Binder substitutions against a DUF4375 domain-containing protein

The target is a DUF4375 domain-containing protein from Paenibacillaceae.

Target sequence: MSHDTLPLIEDTALITACFQPIILAYKEIQTRGEDFTSGLFQELTPGQQALFAFNVYHTHVIKSQADFYWWSAYFLAQPARWAGLYRALRFFEDRATLPLVEQIESLLRQRNHPGNITTFDISTTDLEQDAELMSDVRPLYAALLEASEITLRGIAAYIRNHTEAFVDLH

Starting binder sequence: MTEEETKNVLKILRPFFERFLIYDLGYSEEKAKKTRVKDLTEEEKEEYAEYLAEVMFFIKDKAILNLADEWVKNN

Here is the predicted structure of the unmutated complex.
């Protein structure tokens, strides 16, 4: 009998296998100087779009408490990207990670987080220098670690039930 | 882009590189601060280019994208 964590490993591997072709196609389009967002991205299935928008956020924010803070701020500074994250979580009908995204957004907006990249001034050291911020972020990150397993399992289950929507790029 | 906007964008590029080095390549924080793009192997540079494509996915501003490309070439 395989270890109890084997199903989650298979879930993560499936998610990565579906994600990798999209990021590789983006790289090729970027090399040609073409606009992926208005081109190939719009031709992806809704499931592929949701997977991409979620995975590019999740792989960074899960790394550490400081990464959760900093990357959430970076995504929030890009309104289309932040909206895409919500759309992705709603597409997969996620109820575990979505509330935490709402809570970190509320926290960042209360602190007057910059609304665009050209005014972005959030530092990876902010948590070390602001005890109140740290006390607000810490429980959200702890909850994210728990919610992540649920969300990844749900996404993998969706993929398994809709495999044709995730297997090819045109 | 204004000079101030350029400075703000450049402040993001170094953290991207350092986090790639630390979390994807396993560098210590100290080593990451000393490492330049030119210090990487060609395979590692390809991995970093994929990292950048992912993290800058929705950025459409060609001036920002060109600035990132120039930063990679000159660091």
């Amino acid at each position: 009998m395989s270890h109890d964590t084997l199903p989650l490993i298979e879930d993560t591997a499936l998610i990565t296998a579906c994600f990798q072709p999209i990021i590789l196609a983006y790289k090729e389009i970027q090399t040609r100087g073409e606009d992926f967002t208005s081109g190939l991205f719009q031709e992806l299935t809704p499931g592929q779009q949701a997977l991409f928008a979620f995975n590019v956020y999740h792989t960074h924010v899960i790394k550490s408490q400081a990464d959760f803070y900093w990357w959430s701020a970076y995504f929030l500074a890009q309104p289309a990207r932040w909206a895409g994250l919500y759309r992705a979580l709603r597409f997969f009908e996620d109820r575990a990670t979505l509330p935490l995204v709402e809570q970190i957004e509320s926290l960042l907006r209360q602190r007057n987080h910059p609304g665009n990249i050209t005014t972005f001034d959030i530092s990876t050291t902010d948590l070390e220098q602001d005890a109140e911020l740290m006390s607000d972020v810490r429980p959200l990150y702890a909850a994210l670690l728990e919610a992540s397993e649920i969300t990844l399992r749900g996404i993998a289950a969706y993929i398994r039930n809709h495999t044709e929507a995730f297997v090819d790029l045109h | 882009m204004t000079e101030e906007e350029t400075k703000n964008v450049l402040k993001i590029l170094r953290p991207f590189f350092e986090r790639f080095l630390i979390y994807d390549l396993g560098y210590s924080e100290e080593k990451a601060k000393k490492t330049r793009v030119k210090d990487l192997t060609e395979e590692e540079k390809e991995e970093y280019a994929e990292y950048l494509a992912e993290v800058m996915f929705f950025i459409k501003d060609k001036a920002i994208l060109n600035l990132a490309d120039e930063w990679v070439k000159n660091n």

All structures and outcomes described here are computed predictions, not laboratory measurements.

1. Q: What does V9M + K62N do to the starting binder? A: Predicted affinity falls sharply. In the parent sequence, the best design so far, V9 in helix 1 rests on target T118, while K62 in helix 4 only grazes target G33. The variant cannot be placed reliably on the target, so it has no new contacts to read. The longer methionine may fit poorly, but this step does not separate the substitutions. Neither is kept.

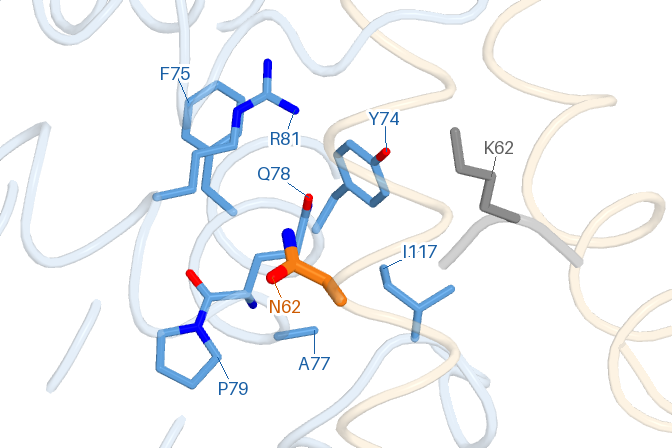
K62N overlaid on the parent pose with target Y74, Q78 and R81, showing the old side chain in gray, the new one in orange and target residues in blue. In every panel, a dashed line is a polar contact in that particular model; the text counts only contacts that most of the models share.

2. Q: How does N8R + P15F + E50D + F57K fare? A: It is predicted to destabilize the complex greatly and is dropped. In the parent, N8 hydrogen-bonds to the backbone of target T118, P15 lies against target W70, and E50 skims the surface. Binder loop residue F57 sits among target Y26, F36, F41 and F52. A charged lysine may suit those aromatic rings poorly, though there is no dependable binding mode to check.

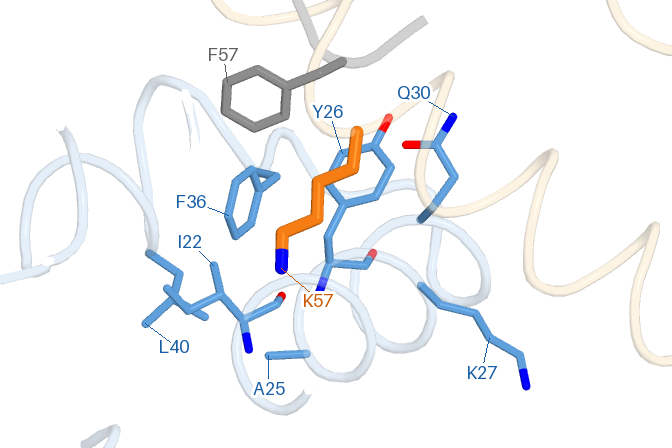
F57K overlaid on the parent pose, with target Y26, Q30 and F36.

3. Q: What follows from Y23L + A53L + F57V + L65I? A: Predicted affinity drops steeply, and the parent sequence stays. Binder Y23 in helix 1 touches target K63 and hydrogen-bonds to target D67, a bond that a leucine side chain cannot make. Binder A53 in helix 3 lies against target Y26, where leucine might crowd. Either could explain the uncertain placement, but binder F57 also shrinks. Binder L65 has no regular contact.

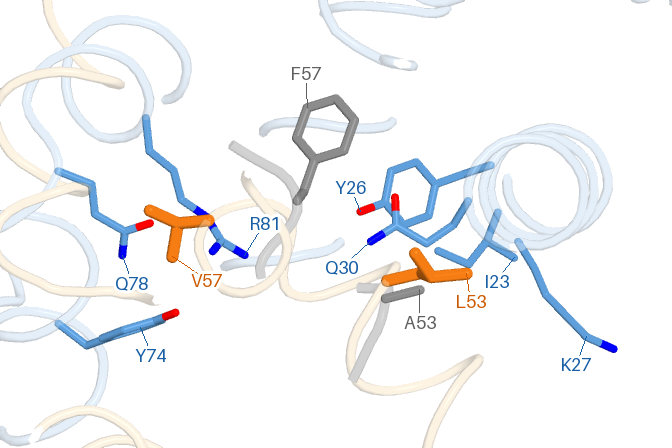
F57V + A53L overlaid on the parent pose, with target I23, Y26 and Q30.

4. Q: What is the effect of F57A + F58Y + K73E? A: The set is predicted to destabilize the complex strongly and is discarded. It removes the binder's F57 ring, adds a hydroxyl to the ring beside target R81, and reverses a helix 4 charge that has no steady partner on the target. No reliable arrangement emerges, and the old contacts do not reveal which substitution is responsible.

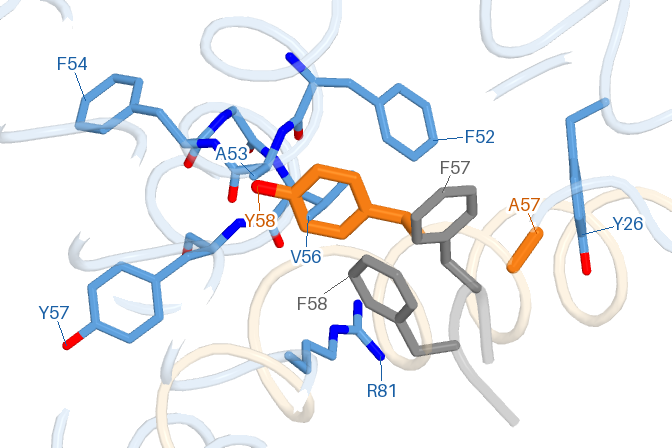
F57A + F58Y overlaid on the parent pose, with target Y26, F52 and R81.

5. Q: What happens with Y51S + F58Q? A: Predicted affinity falls far below that of the parent sequence, which is retained. Binder Y51 in helix 3 leans on target H60 and W71, and binder F58 on target R81. Replacing both rings with smaller polar groups probably removes useful packing surface, and the binder no longer settles into a clear position.

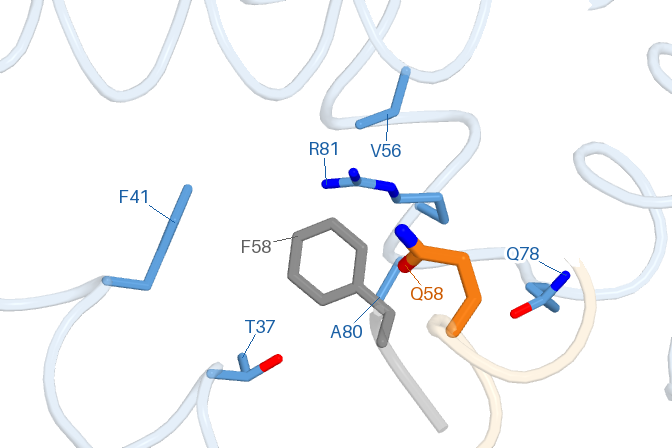
F58Q, with target Q78, A80 and R81.

6. Q: How does E4K + F16L + F58Y compare? A: Predicted affinity rises, and this becomes the parent sequence. Binder L16 in helix 1 meets target W70, W71 and Y74, as F16 did, and binder I12 now reaches Y74 too. In the binder's loop, Y58 keeps target R81 and adds A80. Binder position 4 has no steady contact before or after. Broader packing may explain the gain, but no single substitution can take the credit.

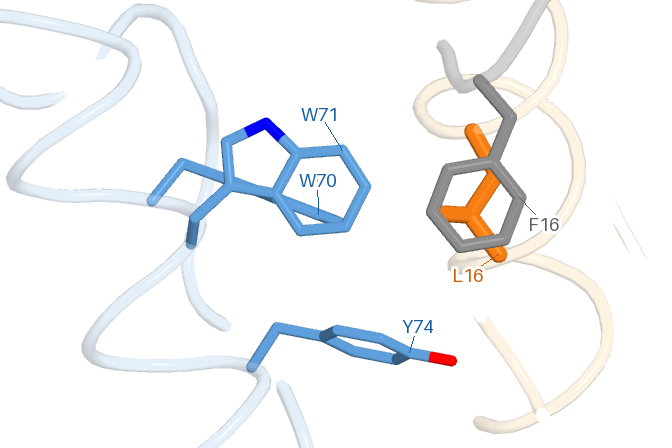
F16L, with target W70, W71 and Y74.

7. Q: What comes of E5Q + N8R + E50D + Y58F? A: Predicted affinity is essentially unchanged, so the parent sequence stays. Binder Q5 lets go of target T118, and R8 loses the hydrogen bond to its backbone. The shorter D50 still touches target K27 but without a salt bridge, while F58 keeps target A80 and R81. Binder V9 and I12 also lose contacts. New ones from binder K7 and K11 to target D121, including a K7 salt bridge, may compensate.

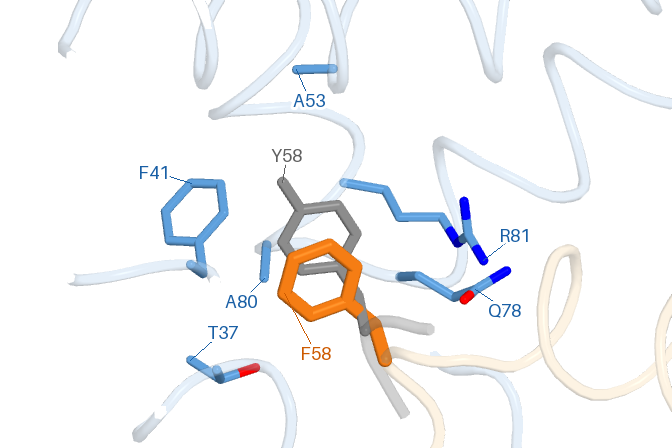
Y58F, with target Q78, A80 and R81.

8. Q: What does E50K + V55L do? A: The pair is predicted to destabilize the complex severely and is not kept. Binder E50 forms a salt bridge with target K27, so lysine would bring like charges together. Binder V55 in helix 3 fits against target W71 while its backbone hydrogen-bonds to target Y74 and R81, an arrangement leucine could disturb. Without a trustworthy model of the variant complex, both reasons remain inferences.

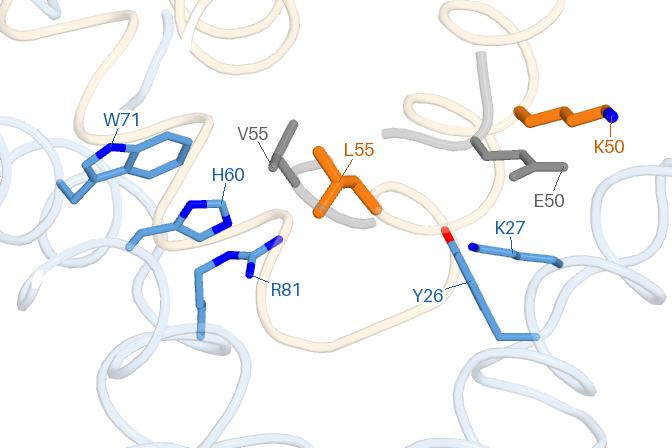
V55L + E50K overlaid on the parent pose, with target K27, W71 and R81.

9. Q: How does the binder respond to L16F + Y23F? A: Its predicted affinity falls sharply, and the parent sequence stands. The variant finds no convincing position. Phenylalanine at binder position 16 already fitted against target W70, W71 and Y74 in the starting design. Suspicion therefore falls on Y23F, which removes the hydroxyl that bonds to target D67, although it is not tested alone.

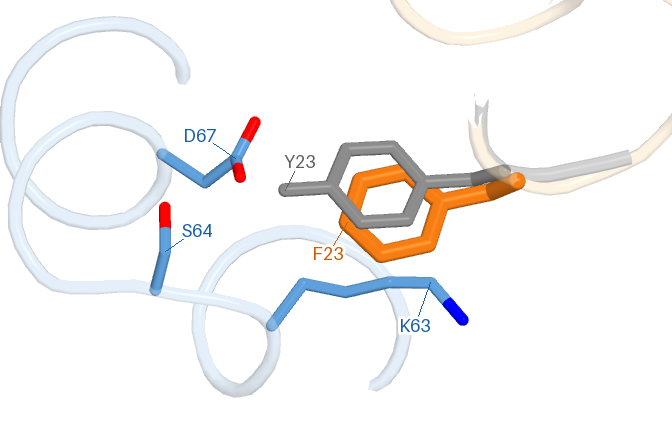
Y23F overlaid on the parent pose, with target K63, S64 and D67.

10. Q: What about V9I + L16S + M56H + F57Y? A: A large destabilization of the complex is predicted, and the set is dropped. Serine would leave the three target rings around binder L16 without their nonpolar partner, a plausible cost. However, binder V9 touches target I117 and T118, M56 brushes target Y74 and R81, and F57 meets target Y26, F36 and F52. The poorly defined complex leaves the cause open.

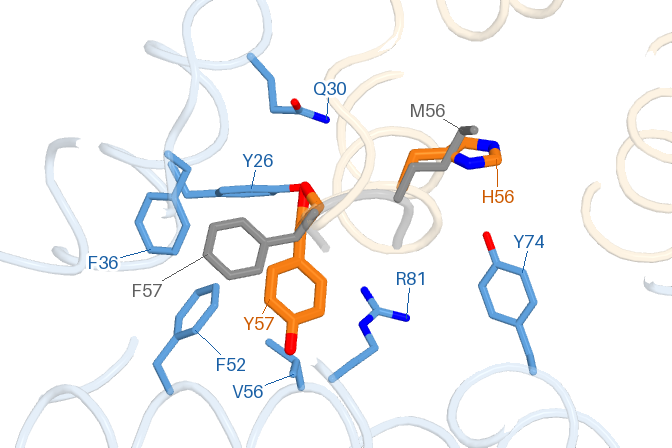
F57Y + M56H, with target Y26, F36, F52, Y74 and R81.

11. Q: Where does Y23L + F57V + I59L lead? A: Predicted affinity falls a long way, leaving the parent sequence in place. The binder again gives up the hydroxyl that bonds to target D67, and again cannot be placed with confidence. That repetition points to Y23, but the loop substitutions at F57 and at I59, which touches target I117, may contribute.

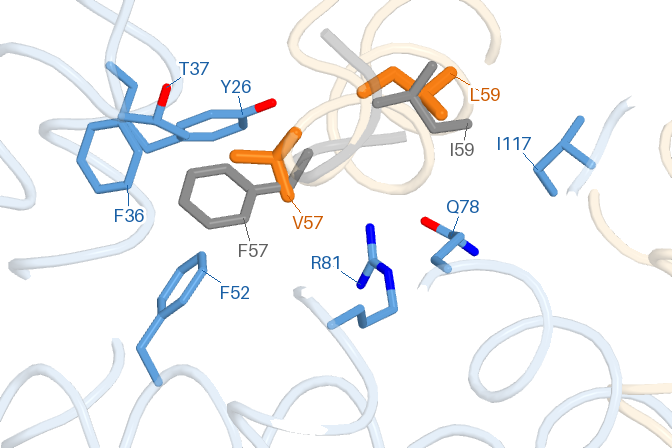
F57V + I59L overlaid on the parent pose, with target Y26, F36, F52 and I117.

12. Q: What results from V9G + E50W + I64T? A: These are predicted to destabilize the complex greatly, and none is kept. Binder V9 and helix 4 residue I64 both rest on target I117. Glycine and threonine offer less nonpolar surface there, and glycine tends to loosen helices. Tryptophan also cannot replace the salt bridge from binder E50 to target K27. Any of these could account for the lack of a clear binding mode.

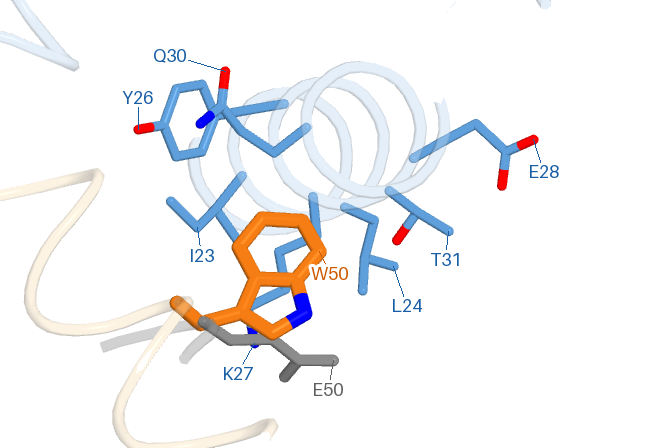
E50W overlaid on the parent pose, with target I23, L24 and K27.

13. Q: How does A53L + Y58Q turn out? A: Predicted affinity drops heavily, so the parent sequence remains. Binder A53 nestles against target Y26 and Q30, with a backbone hydrogen bond to Y26, and binder Y58 covers target A80 and R81. The variant's placement is unreliable. As in steps 3 and 5, leucine may be too bulky at 53, or glutamine a poor substitute for a ring at 58.

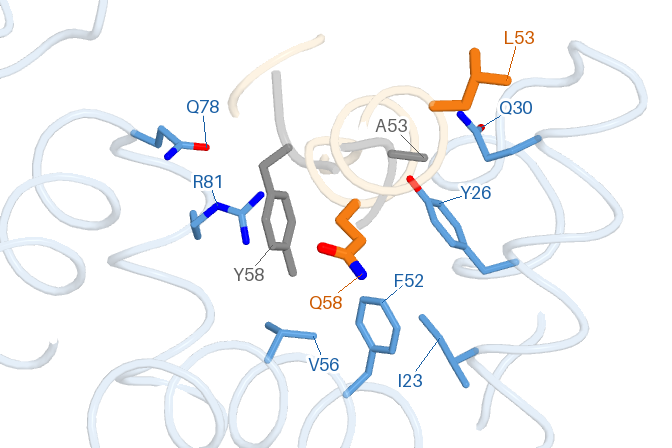
A53L + Y58Q overlaid on the parent pose, with target Y26, Q30 and R81.

14. Q: What is the outcome of Y23H + E50D + E54R + K60R? A: The combination is predicted to destabilize the complex strongly and is set aside. Binder E54 in helix 3 lies against target I23 and V56, where a longer, positive arginine may not fit. Histidine may fail to reach target D67 as binder Y23 does. The other substitutions preserve charge beside target K27 and T37. No dependable structure distinguishes these effects.

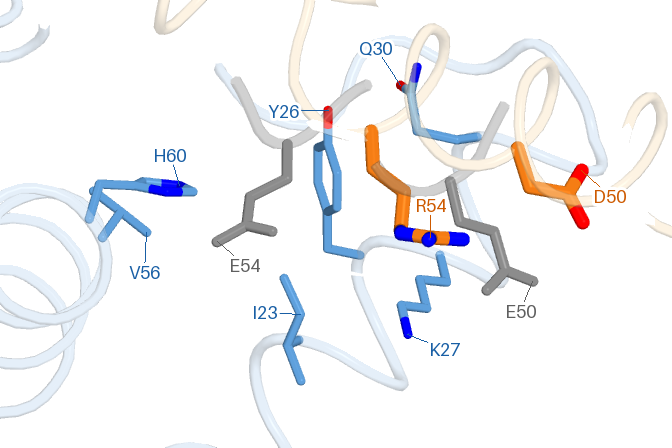
E54R + E50D overlaid on the parent pose, with target I23, K27 and V56.

15. Q: What changes with E5L + V55S? A: Predicted affinity falls steeply, and the parent sequence is kept. Binder E5 touches target T118, and binder V55 presses on target W71. Serine could in principle keep valine's backbone hydrogen bonds, but it offers the tryptophan little nonpolar surface. That may be why no clear complex emerges, though E5L cannot be excluded.

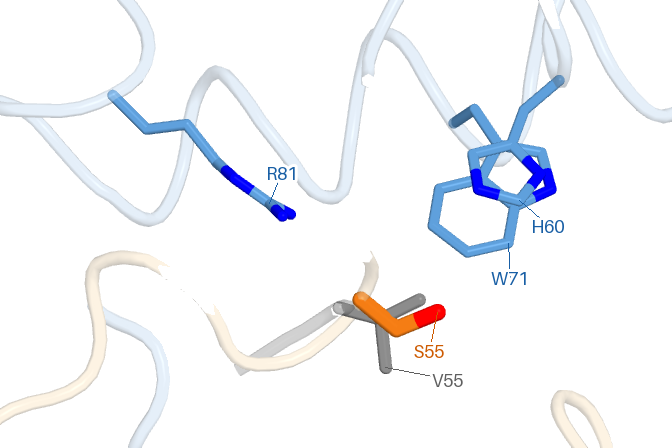
V55S, with target H60, W71 and R81.

16. Q: How does T35S + F57A + K62E + D69E fare? A: It is predicted to stabilize the complex and becomes the parent sequence. Binder A57 keeps target F52 but gives up Y26 and F36, and binder A53 loses target Q30 and its hydrogen bond to Y26. Meanwhile binder E46 gains a salt bridge with target K27, E50 reaches target I23, and E54 reaches target F19. The smaller residue may let helix 3 resettle. Binder positions 35, 62 and 69 make no steady contacts but could act indirectly, and F57A fared differently with other partners in step 4.

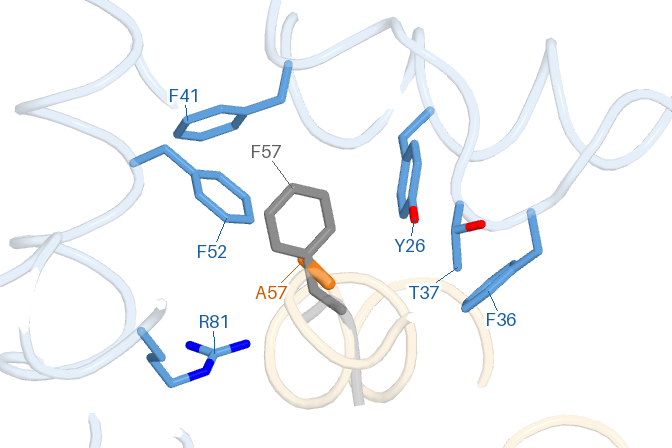
F57A, with target Y26, F36 and F52.

17. Q: What does P15T + A63S do? A: Predicted affinity rises sharply, and both substitutions enter the parent sequence. Binder T15 touches target W70 as proline did, while position 63 still has no regular contact. Binder N8 gains target F120 and R19 gains target T124, though the E46 salt bridge and a contact between Y58 and target F52 disappear. Proline lacks the backbone NH that helices use for hydrogen bonding, so replacing it may steady helix 1. Contacts alone do not explain so large a gain, and neither substitution is isolated.

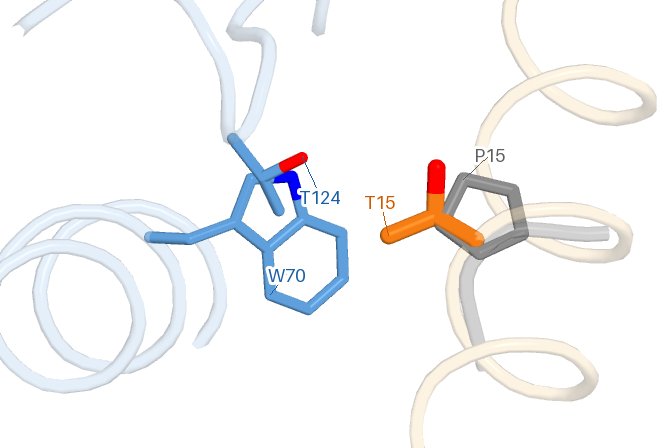
P15T, with target W70 and T124.

18. Q: What is the effect of L16F + A57F? A: Predicted affinity holds about level, and the parent sequence stays. Binder F16 meets the same target rings as leucine, while F57 keeps target F52 and trades F36 for Y26. Among other shifts, binder I12 moves from target Y74 to W70, Y51 loses target W71, and E54 exchanges target F19 for a hydrogen bond to H60. Gains and losses appear to cancel.

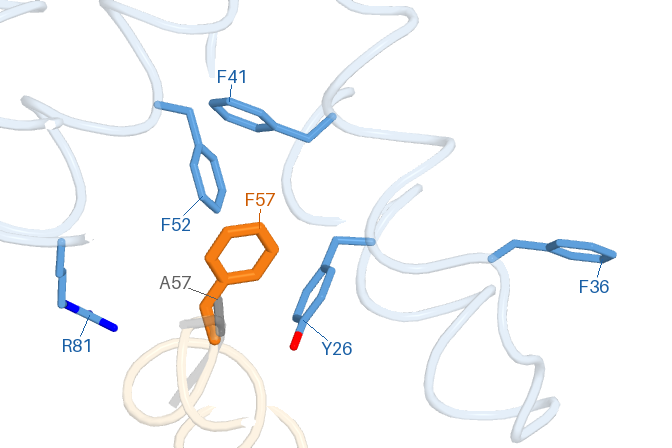
A57F, with target Y26, F36 and F52.

The best design is the one from step 17, with a predicted affinity far above that of the start and a confidently modelled interface. It carries E4K + P15T + F16L + T35S + F57A + F58Y + K62E + A63S + D69E.

Final binder sequence: MTEKETKNVLKILRTLFERFLIYDLGYSEEKAKKSRVKDLTEEEKEEYAEYLAEVMAYIKDESILNLAEEWVKNN

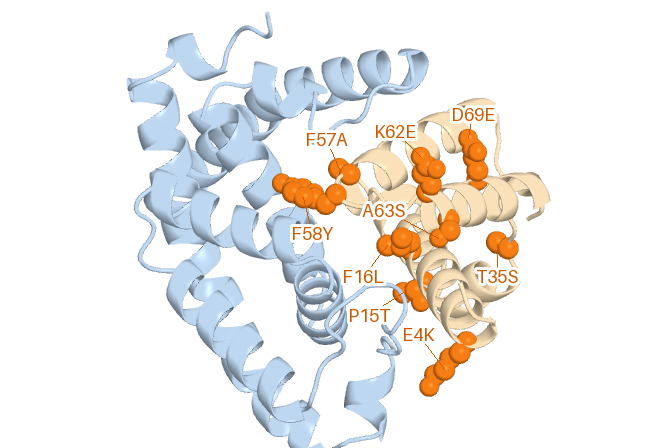
The whole final complex, with the target in pale blue, the binder in pale orange and side chains that differ from the start as orange spheres.

What does this target want from a binder? Since substitutions always come in groups here, each preference is an inference. Along binder helix 1, the predictions favor nonpolar side chains: V9 against target T118, I12 against target Y74, I117 and F120, and leucine or phenylalanine at 16 against target W70, W71 and Y74. They favor threonine over proline at 15, at least alongside S63. Target D67 takes a salt bridge from binder R19 and a hydrogen bond from binder Y23. Every variant replacing V9 or Y23 has much lower predicted affinity.

In binder helix 3 and the following loop, the predictions favor an acidic residue at 50 near target K27, tyrosine at 51 against target H60 and W71, and a small alanine at 53 against target Y26. They also favor E54 beside target I23 and V56, V55 against target W71, and an aromatic ring at 58 over target A80 and R81. Position 57 can hold alanine or phenylalanine, depending on the surrounding sequence.

The predictions argue against small polar residues at binder positions 16, 51 and 55, positive charges at 50, 54 and 57, leucine at 53 or 55, and glutamine at 58.